The target is a bacterial DUF503 domain-containing protein: MTAVGLLTVDLQIPGSRSLKSKRKVVKSIVARLRQRFNVAVAEVDYLDKWQRCLIGVSAVSNDARHVDSQLRKALDSIEGMGLAVILDFEIEIL

The starting binder is a nanobody, numbered sequentially along its chain: QVQLQESGGGLVQPGGSLRLSCAASGSDISFMTVGWYRQPPGKQREWVATINKRGRTAYADSVKGRFAISRDNAKNTVYLQMNDLKPEDTAVYYCNAWEGADRSWGQGTQVTVSS

Structure prediction before any mutation:
């Protein structure tokens, strides 16, 4: 059975004073997640904000527990990068 | 696991103030990030404010300058000071605490702002 999950993470990027500086941080976060996990990743909201972004992360597998585990690890990885402050998140297994 | 109980809600006139409390038990809140959320009548729950374990705060645009989140780790409690309340602030307010992906919700407290 195909399992799909979505993690959304609302982030503050402290000290960013321009869209350019925010996008550099967002690109780094996105690239690191893609490198470490078999996931799709994108910035999905607050594209015009200097210090805010919403990141979407999705995973697919034949096992819902594996999808959930991957998304929880992705969230931990975002926290561990130290590049942004997590304001909120949600994990949904579809 | 942490258990959360909100208090301090009530009925208030526009322009008034309330202070909400989120009292935690069962775990030490000092290791956790805490957020306040609200669910207006007939609408989806929305994020209001966050305070992380180091004390950094952030606010939704709709409440910046009017609301202040704070933590008192010695009392295992987080507060939301709400000033200059508006009818649009009417909602059930929830606190939520997390460490990693493990999060717990309180039961909510009703805030009603009515002329």
């Amino acid at each position: 059975m195909t399992a799909v999950g979505l993690l959304t993470v609302d982030l503050q990027i402290p000290g960013s004073r321009s869209l350019k500086s925010k996008r550099k941080v967002v690109k780094s976060i996105v690239a690191r997640l893609r490198q470490r996990f078999n996931v799709a990743v994108a910035e999905v909201d607050y594209l015009d904000k200097w210090q805010r972004c919403l990141i979407g992360v999705s995973a697919v597998s034949n096992d819902a527990r594996h999808v959930d585990s991957q998304l929880r690890k992705a969230l931990d990885s975002i926290e561990g990068m130290g590049l942004a402050v997590i304001l909120d998140f949600e994990i949904e297994i579809l | 696991q942490v258990q959360l109980q909100e208090s301090g809600g009530g009925l208030v006139q526009p322009g008034g103030s309330l202070r909400l409390s989120c009292a935690a038990s069962g775990s030490d809140i000092s290791f956790m990030t805490v957020g306040w959320y609200r669910q207006p009548p007939g609408k989806q729950r929305e994020w209001v404010a966050t305070i992380n374990k180091r004390g950094r705060t952030a606010y939704a645009d709709s409440v910046k300058g009017r609301f202040a989140i704070s933590r008192d780790n010695a009392k295992n409690t987080v507060y939301l000071q709400m000033n200059d309340l508006k009818p649009e602030d009417t909602a059930v307010y929830y606190c939520n605490a997390w460490e990693g992906a493990d999060r717990s919700w309180g039961q909510g407290t009703q805030v009603t702002v009515s002329s």

All structures and changes in binding described here are computed predictions, not measurements.

What does R103K do in the binder's CDR3, where R103 forms a salt bridge with target D88 and both packs against target F89 and hydrogen-bonds to its backbone? It is predicted to be harmful. Lysine keeps all these contacts, but binder T50 loses its hydrogen bond to target L87, and binder Y37 switches its own from target D88 to the L87 backbone. The cost may lie in this rearrangement.

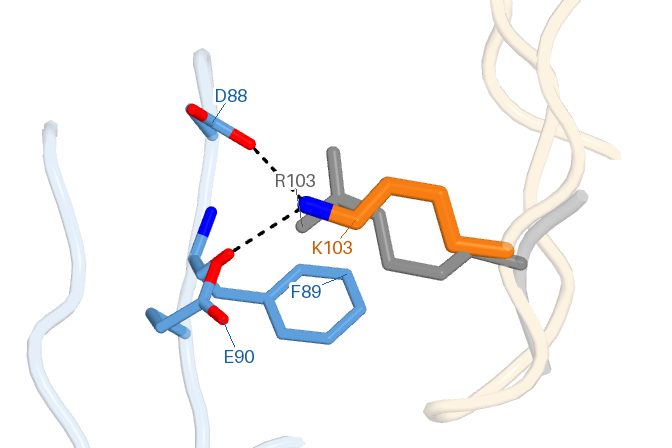
R103K beside target D88, F89 and E90, with the old side chain gray, the new one orange and target residues blue. Each close-up shows one of several predicted models, with close polar atoms joined by dashes; a bond that most other predictions lack is treated as absent in the text.

How does A58K with R103Y fare, given that A58 in CDR2 rests against target L87 and R103 holds target D88 and F89? Predicted affinity is far lower, and the mutant finds no reliable placement. Tyrosine cannot form the salt bridge, and lysine may crowd a greasy spot, but either could be responsible.

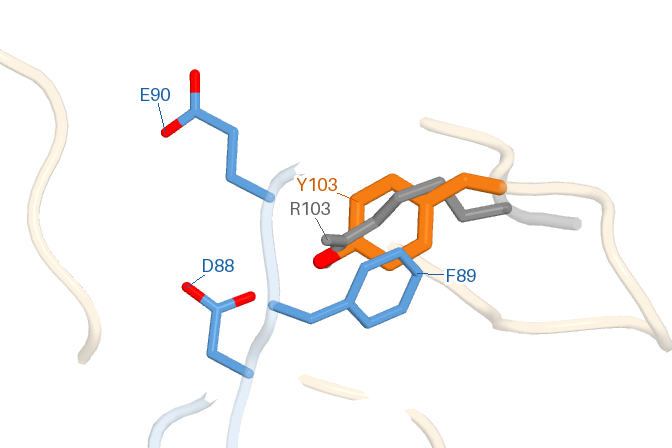
R103Y near target D88, F89 and E90, with the designs overlaid.

In CDR3, A101 meets target R72 through packing and a backbone hydrogen bond, D102 pairs with its charge, and R103 pairs with target D88. What follows from A101L, D102Y and R103S? Together they are predicted to be very damaging, leaving no dependable docked model. Removing both charge partners is a plausible cause.

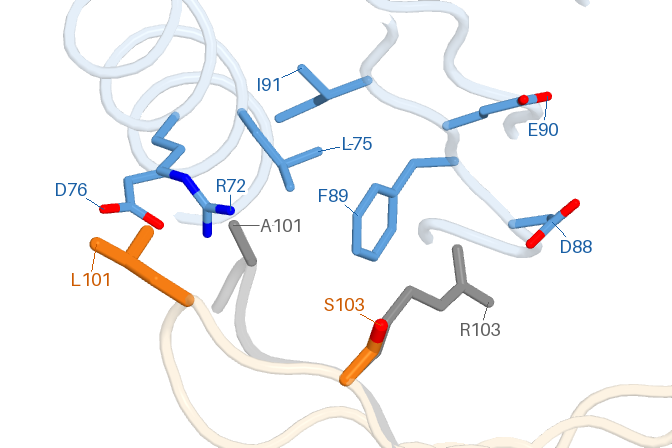
A101L and R103S near target R72, D88 and F89, with the designs overlaid.

K53 in CDR2 makes no lasting contact with the target, so what is the effect of K53I? It is predicted to be very harmful, and the binding position becomes uncertain. The contacts do not explain this result.

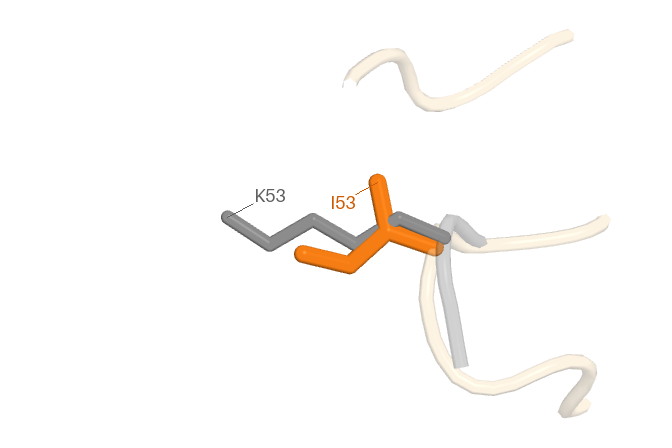
K53I, with the designs overlaid and no target residue near enough to draw.

What about R56Y and A58N in CDR2, where R56 lies against target P14 and V85, and A58 against target L87? Predicted affinity is much lower, with no trustworthy arrangement of the complex. A rigid ring and a polar amide may fit this nonpolar patch poorly, though their effects cannot be separated.

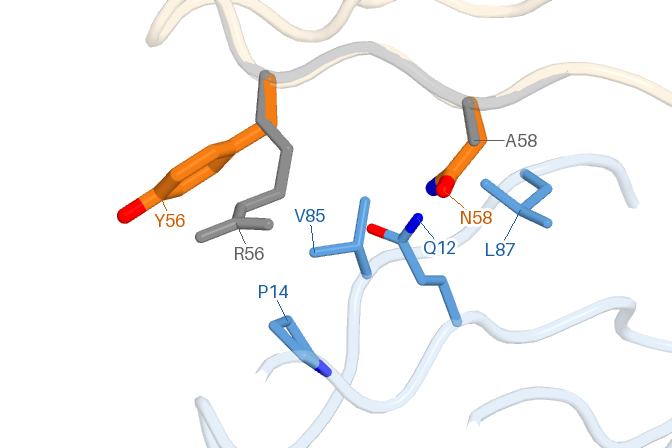
R56Y and A58N near target Q12, P14, V85 and L87, with the designs overlaid.

Binder T57 brushes target Q12, G100 grazes target L75, D76 and F89, and D102 forms a salt bridge with target R72. How do T57I, G100I and D102H affect binding? They are predicted to be very damaging. The binder shifts, H102 merely packs against R72, and neither isoleucine gains a firm contact. The lost charge pair and new bulk at position 100 may both contribute.

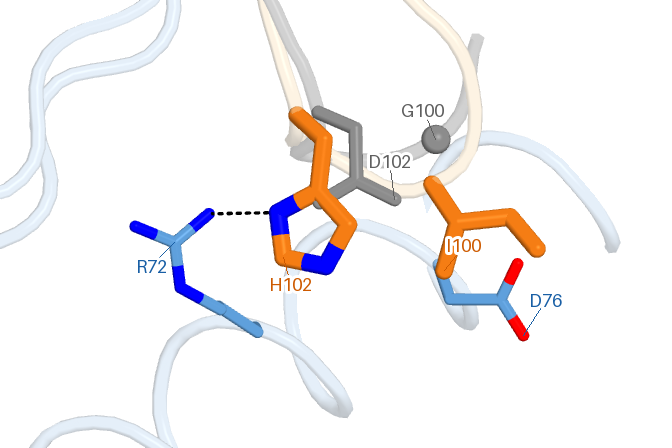
G100I and D102H beside target R72 and D76.

What happens with T33I in CDR1, where threonine only skims target I86? Predicted affinity is lower. Isoleucine makes only glancing contact with target I86 and E79, so it probably gives up a hydroxyl near an acidic residue without gaining useful packing.

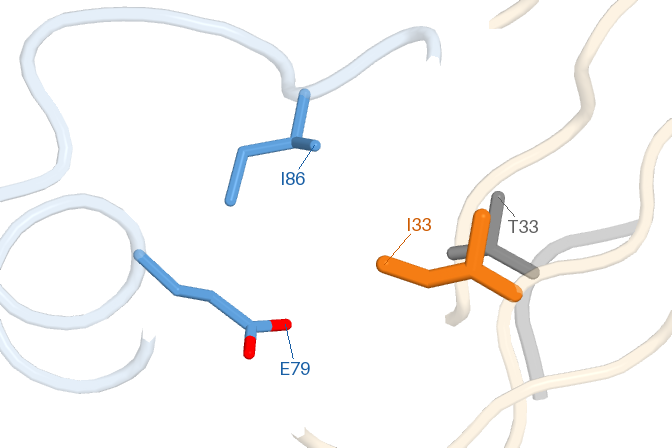
T33I beside target E79 and I86.

T50 in CDR2 packs against target L87 and hydrogen-bonds to its backbone, while G100 sits lightly against the target. Where do T50K and G100E lead? The pair is predicted to be very harmful, and no convincing complex emerges. Lysine may be too long and charged for the space beside L87, while glutamate could be repelled by target D76.

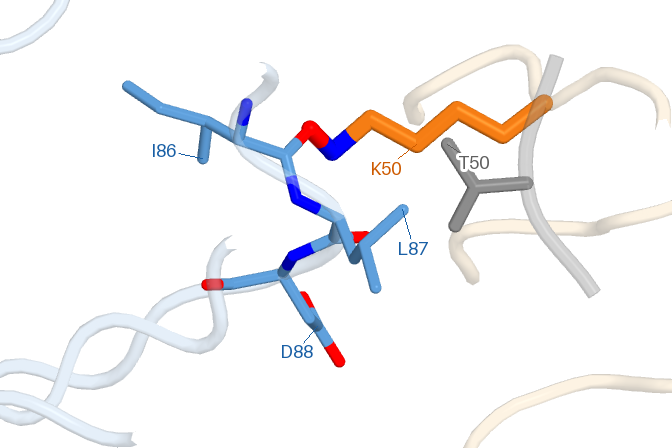
T50K beside target I86, L87 and D88.

How does the binder respond to R56M, W98F and R103K, when R56 contacts target P14 and V85, W98 in CDR3 covers the target strand from I86 to F89, and R103 holds target D88 and F89? The combination is predicted to be helpful, and it becomes the working design. M56 and K103 keep the old contacts, F98 keeps all but D88, and binder R54 gains a hydrogen bond to the backbone of target E79. Methionine may suit the nonpolar patch, and the smaller ring may settle more easily on the strand. Since R103K alone scores as harmful, the gain presumably needs at least one of its companions.

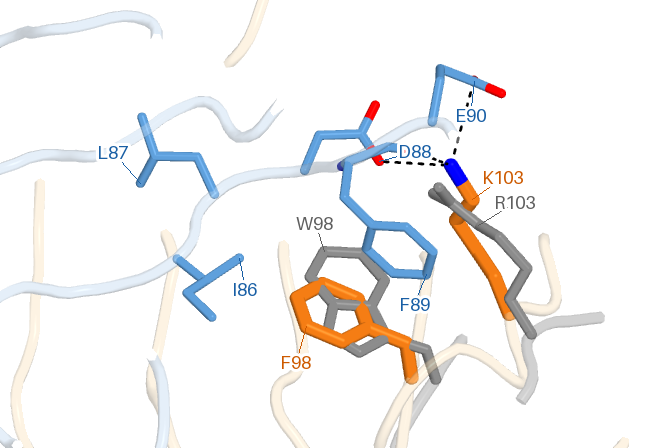
W98F and R103K beside the target stretch from I86 to E90.

In this design's CDR2, K53 grazes target E79, while R54 forms a salt bridge with it, hydrogen-bonds to the backbones of target E79 and G80, and packs on G80. What do K53I and R54H do? Predicted affinity is higher, and both changes join the working design. I53 packs against E79. H54 gives up the salt bridge but keeps the E79 backbone bond and lies over target G80 and G82. Binder T33 gains a hydrogen bond to E79, and M56 reaches G82. A closer fit at this helix end may outweigh the lost charge pair. The earlier result for K53I shows how much a change can depend on its surroundings.

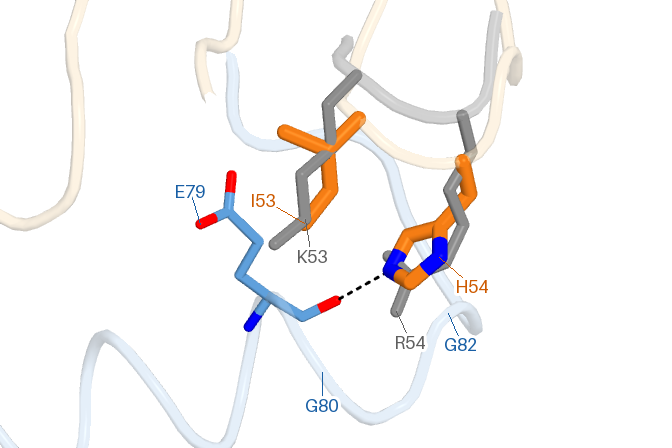
K53I and R54H beside target E79, G80 and G82.

What comes of G100D and A101T, with G100 skimming target L75, D76 and F89, and A101 now nestled against target R72 and F89? They are predicted to be damaging. The binder docks differently, and neither new residue keeps a stable contact. This part of CDR3 may have little room for larger side chains.

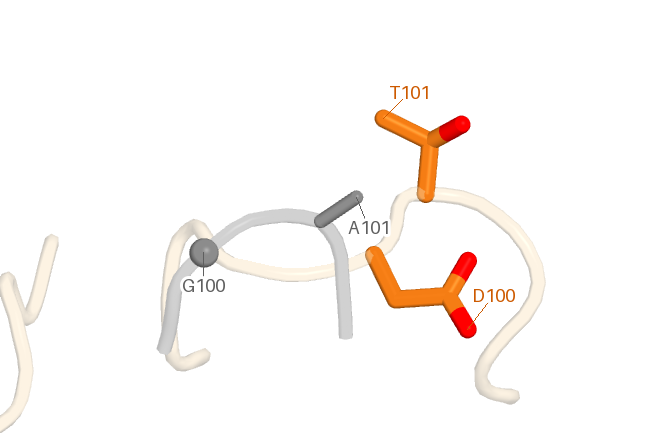
G100D and A101T, with the designs overlaid and no target residue near enough to draw.

I53 and H54 hold the target around E79, and Y59 hydrogen-bonds through its backbone to target Q12. How do I53W, H54Y and Y59F fare in CDR2? Predicted affinity is far lower. W53 hydrogen-bonds to E79, but Y54 and F59 make only faint contact, and binder M56 loses target G82 and A84. The larger rings may push the loop off the surface.

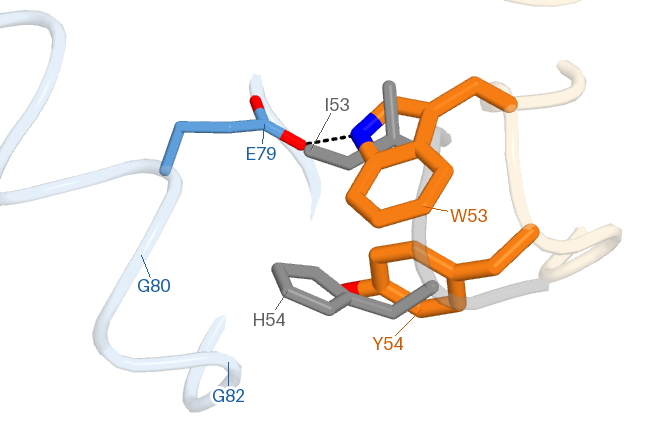
I53W and H54Y beside target E79, G80 and G82.

What is the effect of T57L, at a CDR2 residue that just brushes target P14 and V85? It is predicted to be harmless but brings no gain, so the working design keeps threonine. Leucine only grazes P14, suggesting that this side chain contributes little.

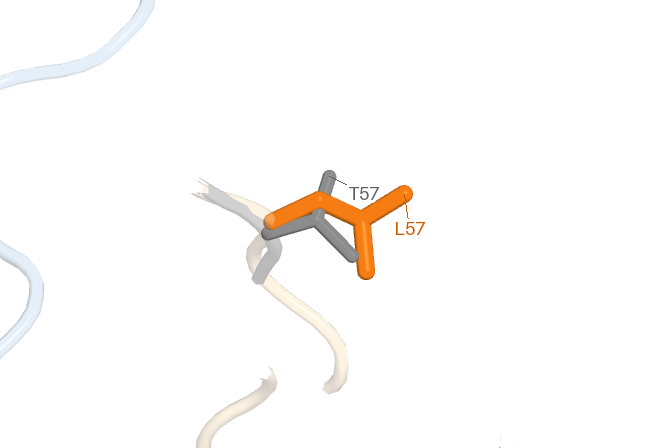
T57L, with no target residue near enough to draw.

Binder T33 hydrogen-bonds to target E79, G100 lies lightly on the target, and A101 packs against target R72 and F89. What do T33P, G100D and A101L bring? They are predicted to be harmful. The binder adopts another orientation, with P33 against target L87, D100 in a salt bridge with target R52, and L101 lacking a steady partner. These new contacts apparently do not make up for the original fit.

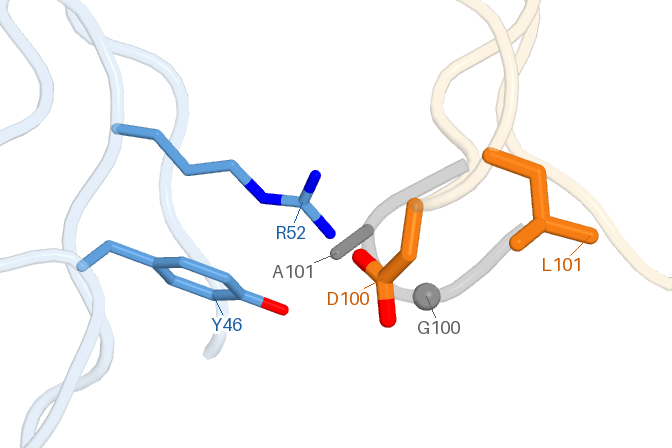
G100D and A101L near target Y46 and R52, with the designs overlaid.

What does G100T do alone, given glycine's light touch on target L75, D76 and F89? Predicted affinity is lower. The binder again sits differently, and T100 has no lasting contact. Glycine's small size or backbone freedom probably matters, which fits the poorer result of every mutant that replaces it.

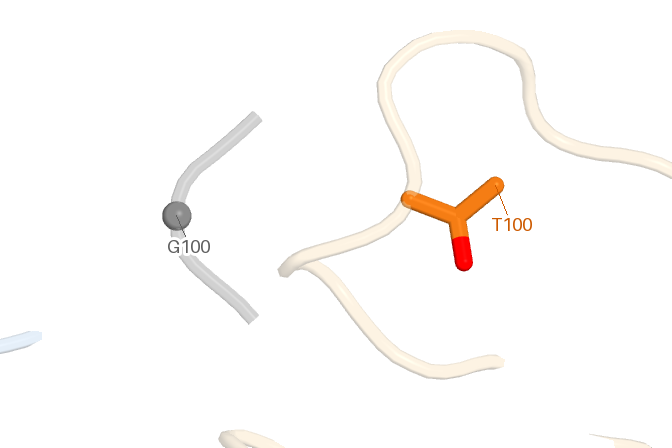
G100T, with the designs overlaid and no target residue near enough to draw.

D28 in CDR1 has no steady partner on the target, so how does D28P fare? It is predicted to be advantageous and enters the working design. Proline makes no steady contact either, though binder F98 now packs against target D88. The effect may be indirect, through a stiffer loop or one less negative charge, but the contacts do not settle it.

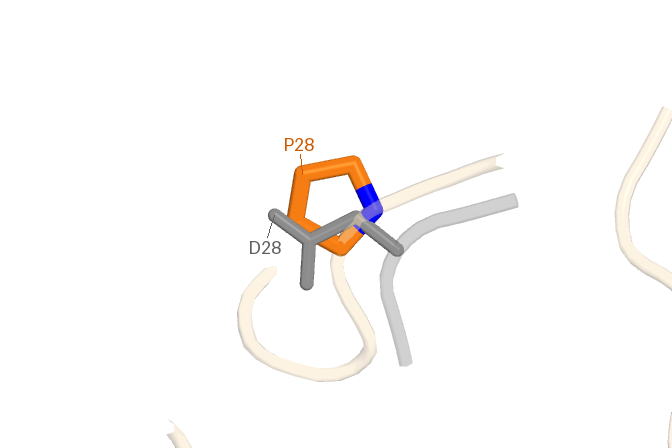
D28P, with no target residue near enough to draw.

What follows from I53F, H54Y and T57S, where I53 packs on target E79, H54 binds its backbone and covers target G80 and G82, and T57 grazes target P14 and V85? The mutant's predicted affinity is much lower. F53 still meets E79, but Y54 and S57 have no stable contact, and binder M56 loses G82. Both mutants with Y54 lack the backbone bond, making tyrosine a suspect, although both also put a ring at position 53.

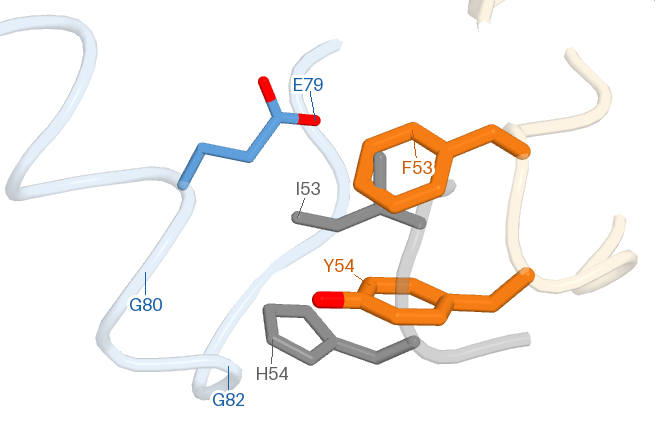
I53F and H54Y beside target E79, G80 and G82.

I53 rests on target E79, M56 covers target P14, G82, A84 and V85, and K103 holds target D88 and F89. What happens with I53N, M56L and K103Y? They are predicted to be very damaging. The binder docks another way, with N53 lacking a partner, L56 against target F89 and I91, and Y103 hydrogen-bonded to target Q12. Disturbing the grip of CDR2 and CDR3 together probably undoes the original arrangement.

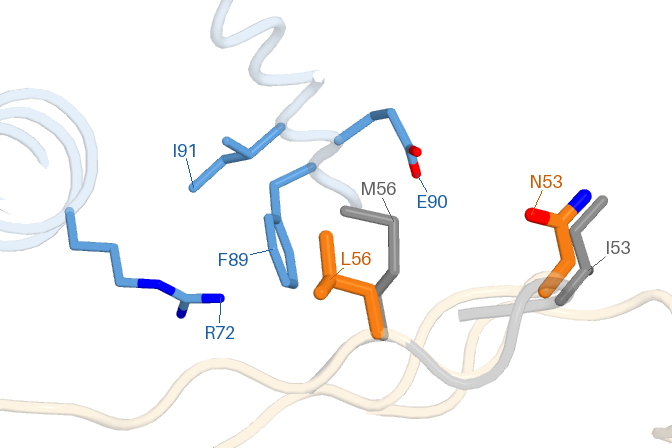
I53N and M56L near target R72, F89 and I91, with the designs overlaid.

How do T50F, Y59F and F98D fare, when T50 packs on target V85, the Y59 backbone bonds to target Q12, and F98 covers target I86 through F89? They are predicted to be very harmful, and no reliable complex is found. Aspartate replaces an aromatic surface with a negative charge near target D88, a likely mismatch, and F50 may also crowd the strand.

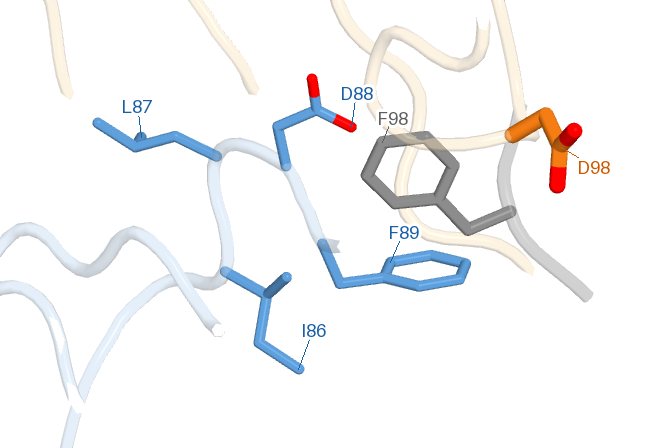
F98D near target I86, L87, D88 and F89, with the designs overlaid.

The best design carries D28P, K53I, R54H, R56M, W98F and R103K. It has a confidently modelled interface and far higher predicted affinity than the start: QVQLQESGGGLVQPGGSLRLSCAASGSPISFMTVGWYRQPPGKQREWVATINIHGMTAYADSVKGRFAISRDNAKNTVYLQMNDLKPEDTAVYYCNAFEGADKSWGQGTQVTVSS

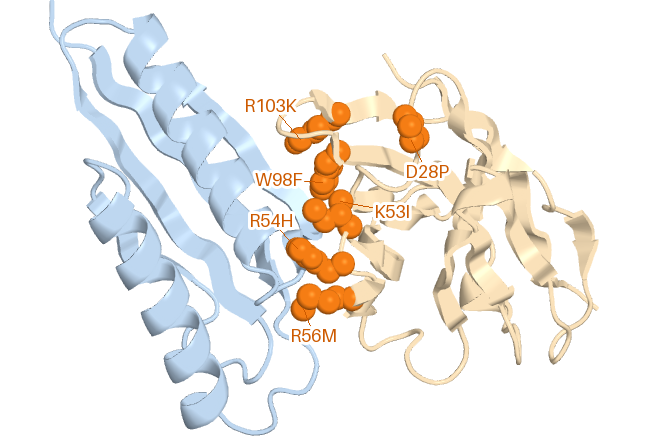
The final complex, with the target pale blue, the binder pale orange and side chains that differ from the start as orange spheres.

The predictions favor a binder that covers the target strand from V85 to F89. An aromatic residue at binder position 98 lies along it, while framework W47 packs against target L87 and Y37 hydrogen-bonds to that residue's backbone. A positive side chain at binder position 103 pairs with target D88 and bonds to the F89 backbone. Small residues are favored nearby, with glycine at 100 and alanine at 101, the latter against target R72 and F89.

Around target E79 and G80, the favored binder combination is isoleucine at 53 for packing, with histidine at 54 and threonine at 33 for hydrogen bonds. Flexible, nonpolar methionine at 56 covers target P14, G82, A84 and V85, beside compact T50 and A58. Away from the contacts, proline is favored at 28, while 57 tolerates leucine.

The models argue against replacing binder G100 or T33. With less certainty, because these changes come in groups, they also disfavor large rings at 53 and 54, larger residues at 50, 58 and 101, an acid at 98, and loss of the charge at 102 or 103. Finally, they favor judging changes in context, since K53I and R103K are each predicted to be harmful alone in the starting binder, yet both belong to the best design.